User: The target is the bacterial sulfurtransferase TusA.

Target sequence: MTTPVATLDFSGMSCPAPLVGAKRVVDDLQPGQTLVLISDCPGTPDDLAAWAKVTGHEVLATEKQAGGKTAFTIRKGGGEKRRVNVTLDIRGVSCPGPIVEAKRLLDAMRPGEVLLLISNCPGSPSDVRAWTKGGAIELEAAVEAGRGSHEFYLKKN

Starting minibinder sequence: GRPLSEDEAEDYRIEAAIYVERLLRLGLPSQSRELARVQAAMPAEEFEAAALDFMRENSGEIVSPETARAVVEELIRRLRALQ

Predicted starting complex, target first:
């Protein structure tokens, strides 16, 4: 468990103000350092998830507190290691639909860009691995996300 | 109004990105797919600038899935007009 450099209590503030405030502090941190953010705005979990995707930071823990408050432990990322340019959430679509749509998107994207494909059709893992063998699209990571969902980080070479 | 500093411009771009992600979480899955197609077809810098302009023009509260769906529809329309 890392020792946070600070705890910021932004209770009473509307979203996205708690996140904006936390960002000002995290920008001055060293990679790997942590911050605790306390917020009672219902949208803060979603704001942090979006922020983590854009920046590469991580939400290590979420702890509910008294009075409708929630404490979030945030770790500064080590740079732009998992930058995502486009997200395709295509859960609920049968195979091979997720791969067909992912190919369409990647065809329009530029070399070096990354697509995050979120799919829950059972064939997606094998379809993705077969698709990426050719090297034109690189599978940088595959993460199991519960309830049969997978998250595939697909980089265009 | 003075021009935005580099730090201020970057802060607004991140806020706009978060704003769009929040809209998509509340909107329809088909709208997420539609926005992804538009985003994939344009340079990242161009998308970020347009999303920022849109966020600044559309400061209304997003308190329901119905409101989010309407706002996302307008964002997609705006972006397609740039293409």
């Amino acid at each position: 468990m890392t020792t946070p450099v600070a705890t910021l209590d932004f209770s009473g503030m509307s979203c996205p103000a708690p996140l904006v405030g936390a960002k000002r502090v995290v920008d001055d941190l060293q990679p790997g350092q942590t911050l605790v953010l306390i917020s009672d705005c219902p949208g803060t979990p979603d704001d942090l998830a979006a922020w983590a995707k854009v920046t590469g930071h991580e939400v290590l823990a979420t702890e509910k507190q008294a009075g409708g408050k929630t404490a979030f432990t945030i770790r500064k990322g080590g740079g732009e290691k998992r930058r995502v340019n486009v997200t395709l959430d295509i859960r609920g679509v049968s195979c091979p639909g997720p791969i067909v749509e992912a190919k369409r998107l990647l065809d329009a994207m530029r070399p070096g860009e990354v697509l995050l494909l979120i799919s829950n059709c059972p064939g997606s893992p094998s379809d993705v691995r077969a698709w990426t063998k050719g090297g034109a699209i690189e599978l940088e990571a595959a993460v199991e996300a519960g309830r049969g969902s997978h998250e595939f980080y697909l980089k265009k070479n | 109004g003075r021009p935005l500093s580099e730090d201020e411009a970057e802060d607004y771009r991140i806020e706009a990105a978060i704003y769009v992600e929040r809209l998509l979480r509340l909107g329809l899955p088909s709208q997420s797919r539609e926005l992804a197609r538009v985003q994939a077809a344009m340079p990242a810098e161009e998308f970020e600038a347009a999303a920022l302009d849109f966020m600044r023009e559309n400061s209304g509260e997003i308190v329901s899935p119905e409101t989010a769906r309407a706002v996302v529809e307008e964002l997609i329309r705006r972006l397609r007009a740039l293409q």

Model: All structures and binding outcomes here are predictions, with no experiments behind them.

User: Good or bad for binding: M42F? Binder Met42 makes a backbone hydrogen bond to target Arg110.

Model: Neither, by prediction, so the starting design remains the incumbent. Phe42 holds no steady contact, which suggests the hydrogen bond is dispensable.

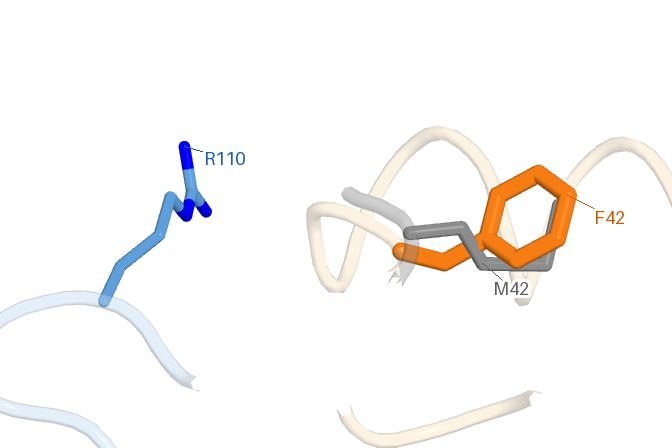
M42F beside target Arg110, with the old side chain gray, the new one orange and target residues blue. Dashes in these pictures mark polar contacts in a single prediction; the text counts only contacts that most of the models share.

User: In which direction do L24R, R33I and S59V push binding? Of the old residues, only Arg33 touches the target, at Leu88 and Ile90.

Model: Sharply downward in the prediction. The variant cannot be placed reliably on the target, so no contacts explain the loss.

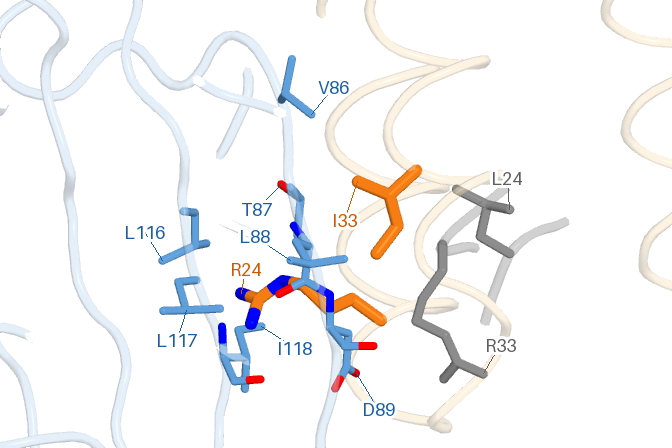
R33I and L24R laid onto the earlier pose, near target Val86 to Asp89 and Leu116 to Ile118.

User: Say whether V20Q, E21R and L24R raise binding. Glu21 rests on target Ala50, while Val20 and Leu24 have no steady partner.

Model: They are predicted to, and this variant becomes the incumbent. Gln20 meets target Thr87, and Arg24 hydrogen-bonds to the backbone of target Arg91 despite their like charges. Arg21 keeps Ala50 and engages target Asp46 through a salt bridge and a bond to its backbone. The charge reversal plausibly suits that acid, but no substitution is isolated.

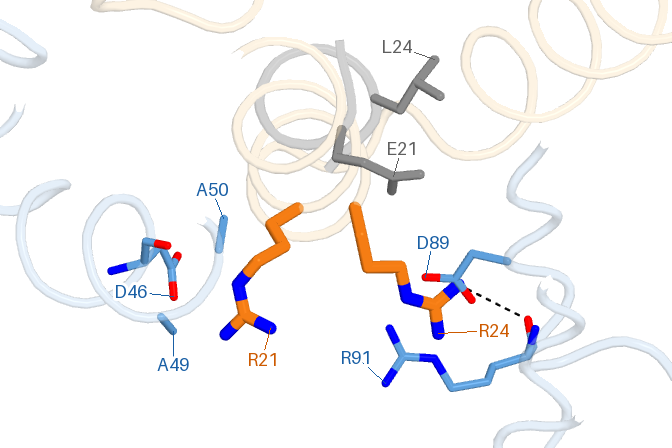
E21R and L24R, with the old binder laid onto the new pose, near target Asp46, Ala49, Ala50, Asp89 and Arg91.

User: Is I62V good or bad? Ile62 sits in a binder loop without steady target contact.

Model: Bad for predicted binding. Val62 makes no contact either, so the interface offers no explanation.

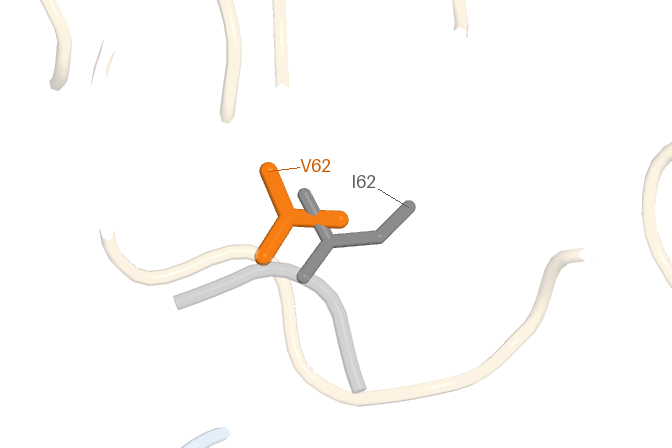
I62V, with the old binder laid onto the new pose and no target residue close enough to draw.

User: Which way do R33A and E45K push binding? Arg33, on helix 2, lies against target Leu88 and Ile90; loop residue Glu45 has no partner.

Model: Far downward, as modelled, with no dependable pose. Alanine may be too small to cover that nonpolar patch, though E45K could also be responsible.

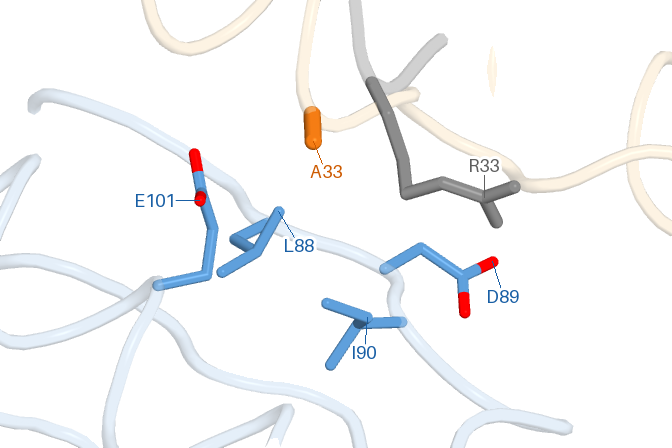
R33A near target Leu88, Asp89, Ile90 and Glu101.

User: Say whether R33I alone raises binding, replacing the same arginine at target Leu88 and Ile90.

Model: It does in the prediction, and it joins the incumbent. Ile33 presses against target Ile90 and Glu101. Binder Gln20 gains target Leu88 and a hydrogen bond to the Asp89 backbone, while binder Arg21 loses its bridge to Asp46. Isoleucine probably supplies nonpolar bulk that alanine lacks, without arginine's charge.

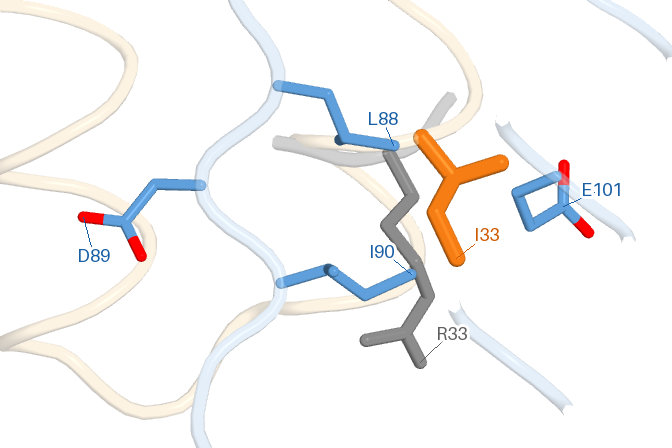
R33I near target Leu88, Asp89, Ile90 and Glu101.

User: Good or bad: S30G? Ser30, on helix 2, has no lasting target contact.

Model: Very bad for computed binding. Gly30 has none either, and binder Gln20 loses target Leu88. Glycine's flexibility may loosen the helix.

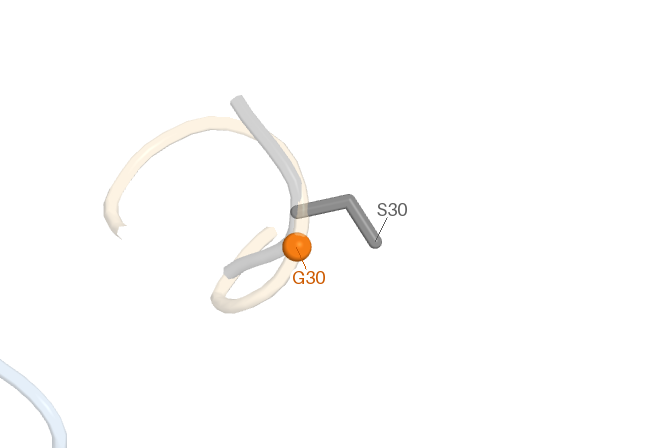
S30G, with no target residue close enough to draw.

User: Where do S32F and V63E send binding? Ser32 grazes target Leu88 and Asp89; loop residue Val63 has no partner.

Model: Steeply downward, by prediction. Neither new residue engages the target, and binder Gln20 and Ala36 both lose Leu88. Phenylalanine may fit poorly here, or glutamate may disturb the loop.

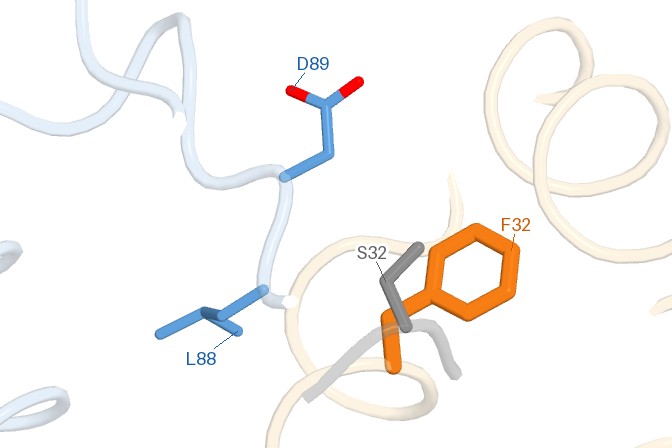
S32F near target Leu88 and Asp89.

User: Do S32A, I62V and V63D raise binding? Only Ser32 reaches the target, brushing Leu88 and Asp89.

Model: They don't; predicted binding falls greatly. None of the replacements holds a contact, and binder Gln20 stops packing against target Thr87 and Leu88. I62V was already unfavorable alone, but the others may contribute.

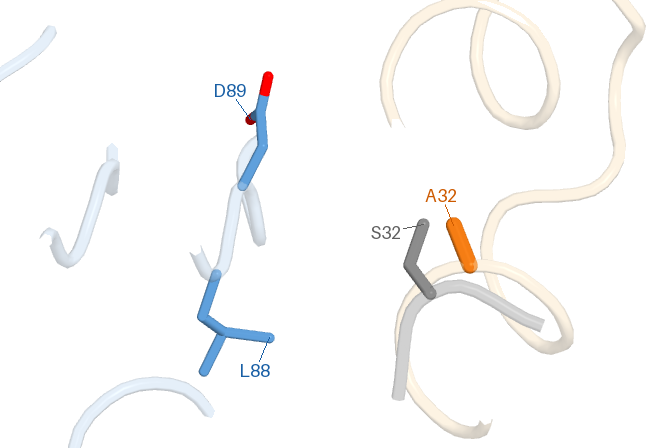
S32A near target Leu88 and Asp89.

User: Good or bad: R13L, R37K and A44M? Arg13 touches target Val54. Arg37 forms a salt bridge with target Glu101 and lies against Arg104 and Leu105. Ala44 skims target Asn85, Arg110 and Glu113.

Model: Very bad, as modelled. No reliable pose emerges, so the cause remains open.

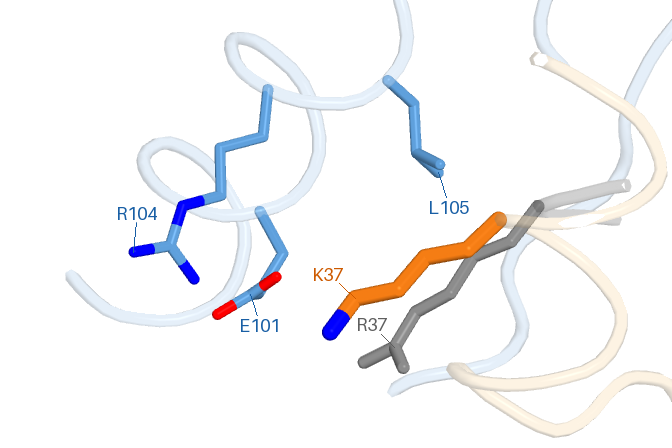
R37K near target Glu101, Arg104 and Leu105.

User: In which direction do Q20P, R21E and S59V push binding? Gln20 contacts target Thr87, Leu88 and the Asp89 backbone. Arg21 touches target Asp46, Ala49 and Ala50 and pairs with Glu151. Ser59 grazes target Pro16.

Model: Far downward in the prediction. Pro20 and Val59 hold no contacts, and Glu21 only brushes Ala50. Proline probably distorts helix 1, and the target's acids may repel glutamate, though these effects are not separated.

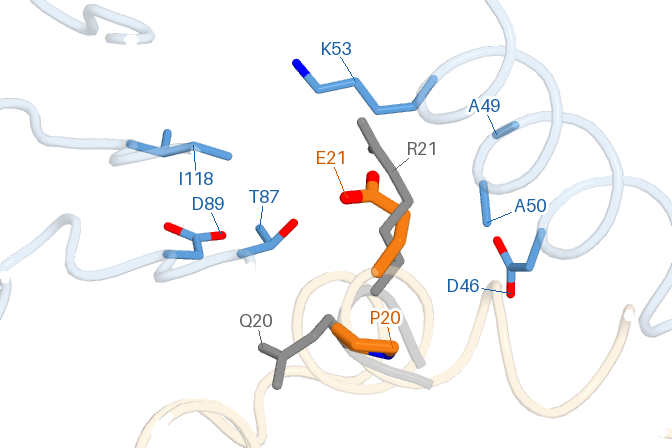
R21E and Q20P near target Asp46, Ala49, Ala50, Lys53, Thr87, Asp89 and Ile118.

User: Say whether R24G, R25E and S32K raise binding. Arg24 lies on target Asp89 and Arg91. Arg25 skims target Pro42, Gly43 and Asp46, and Ser32 skims target Leu88 and Asp89.

Model: They don't; they are expected to lower it greatly. Gly24 and Lys32 make only glancing contacts, and Glu25 sits near the like charge of Asp46. Lost packing and repulsion are both plausible causes.

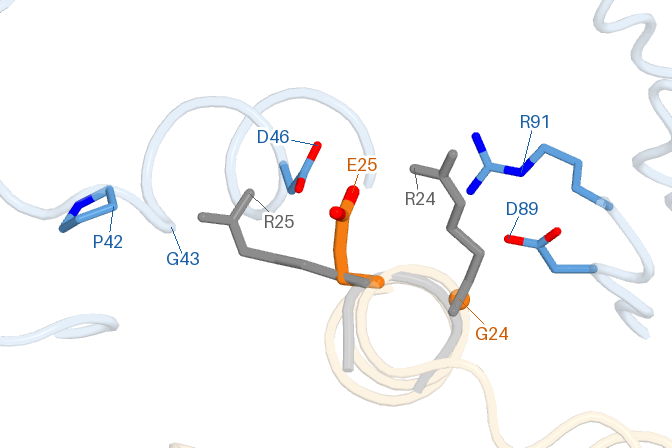
R24G and R25E near target Pro42, Gly43, Asp46, Asp89 and Arg91.

User: Is S59V alone good or bad? Ser59, on helix 3, just reaches target Pro16.

Model: Very bad for predicted binding. Val59 sits more firmly against Pro16, so the contacts don't explain it. This substitution may have contributed to both earlier losses that included it.

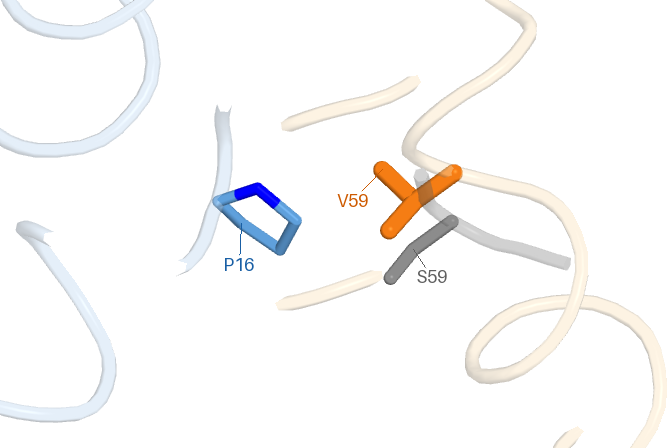
S59V beside target Pro16.

User: Which way do E15F, S32A and V63D move binding? Glu15 and Val63 lack steady contacts in the incumbent; Ser32 brushes target Leu88 and Asp89.

Model: Sharply downward, as computed. Phe15 covers target Pro16 and Val20, but Ala32 and Asp63 have no partners, and binder Gln20 and Ala36 lose Leu88. The new packing apparently cannot offset the losses.

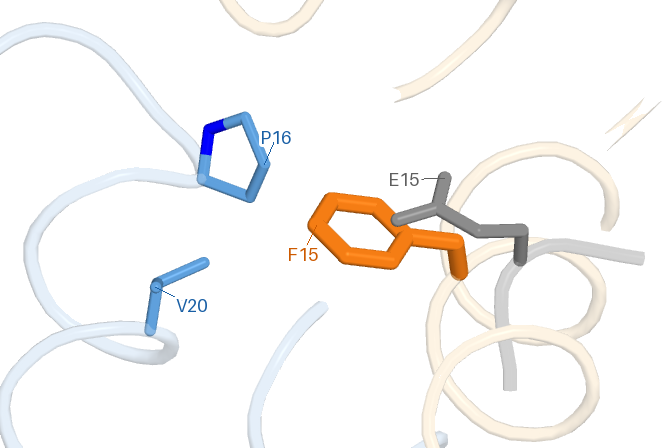
E15F near target Pro16 and Val20.

User: Do M42F and A51E raise binding? Met42's backbone bonds to target Arg110, and Ala51, on helix 3, has no target contact.

Model: They do, by prediction, and both enter the incumbent. Neither new residue steadily touches the target, though binder Ile14 gains target Thr55. M42F was neutral on the starting design, which hints at A51E, but the background differs and any effect seems indirect.

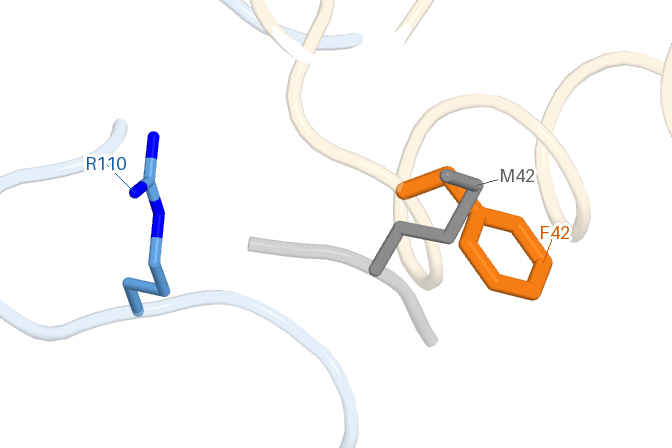
M42F beside target Arg110.

User: Good or bad: E15F, S32A and E61R? Only Ser32 touches the target, lightly, at Leu88 and Asp89.

Model: Bad for modelled binding. Phe15 meets target Pro16, while Ala32 and Arg61 have no partners. Binder Gln20 loses its packing against target Thr87 and Leu88, which may account for the drop.

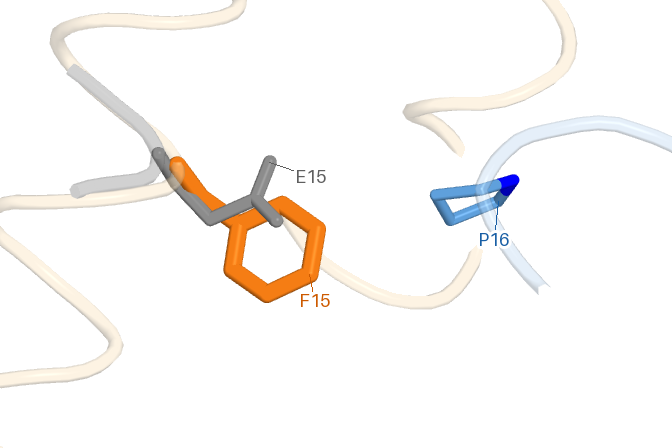
E15F beside target Pro16.

User: Which design is best overall?

Model: The incumbent carrying V20Q, E21R, L24R, R33I, M42F and A51E, which is predicted to bind far better than the start.

Final sequence: GRPLSEDEAEDYRIEAAIYQRRLRRLGLPSQSIELARVQAAFPAEEFEAAELDFMRENSGEIVSPETARAVVEELIRRLRALQ

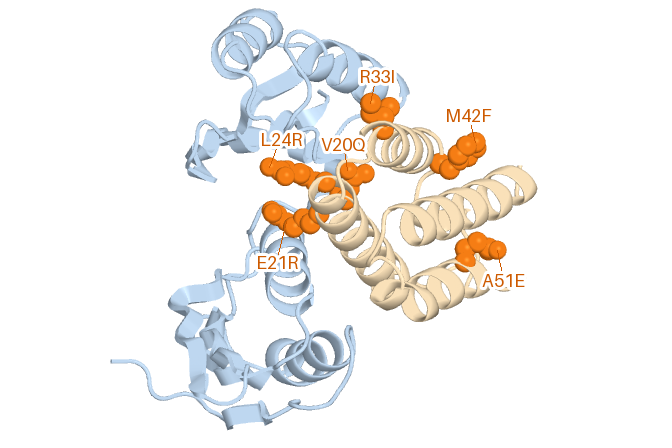
The final complex, with the target pale blue, the binder pale orange and side chains that differ from the start as orange spheres.

User: What does this target want from a binder?

Model: On helix 1, the predictions favor long polar side chains, introduced here as a group: Gln20 bonding to the target backbone at Thr87 and Asp89, Arg21 pairing with target Glu151, and Arg24 lying on target Asp89 and Arg91. Binder Asp11, Arg22 and Arg25 complement target Lys23, Asp47 and Asp46 respectively, and nonpolar Ile14 covers target Trp51 and Val54.

On helix 2, they favor isoleucine at 33 against target Ile90, with small Ala36 and Ala40 fitting against target Leu105.

They disfavor Gly30, Val59 and Val62 in the binder, although those positions make little or no contact. Evidence from combined substitutions also argues against proline at 20, acids at 21 or 25, and replacing Ser32. Many losing variants break the contact between binder Gln20 and target Leu88, so the predictions favor preserving it.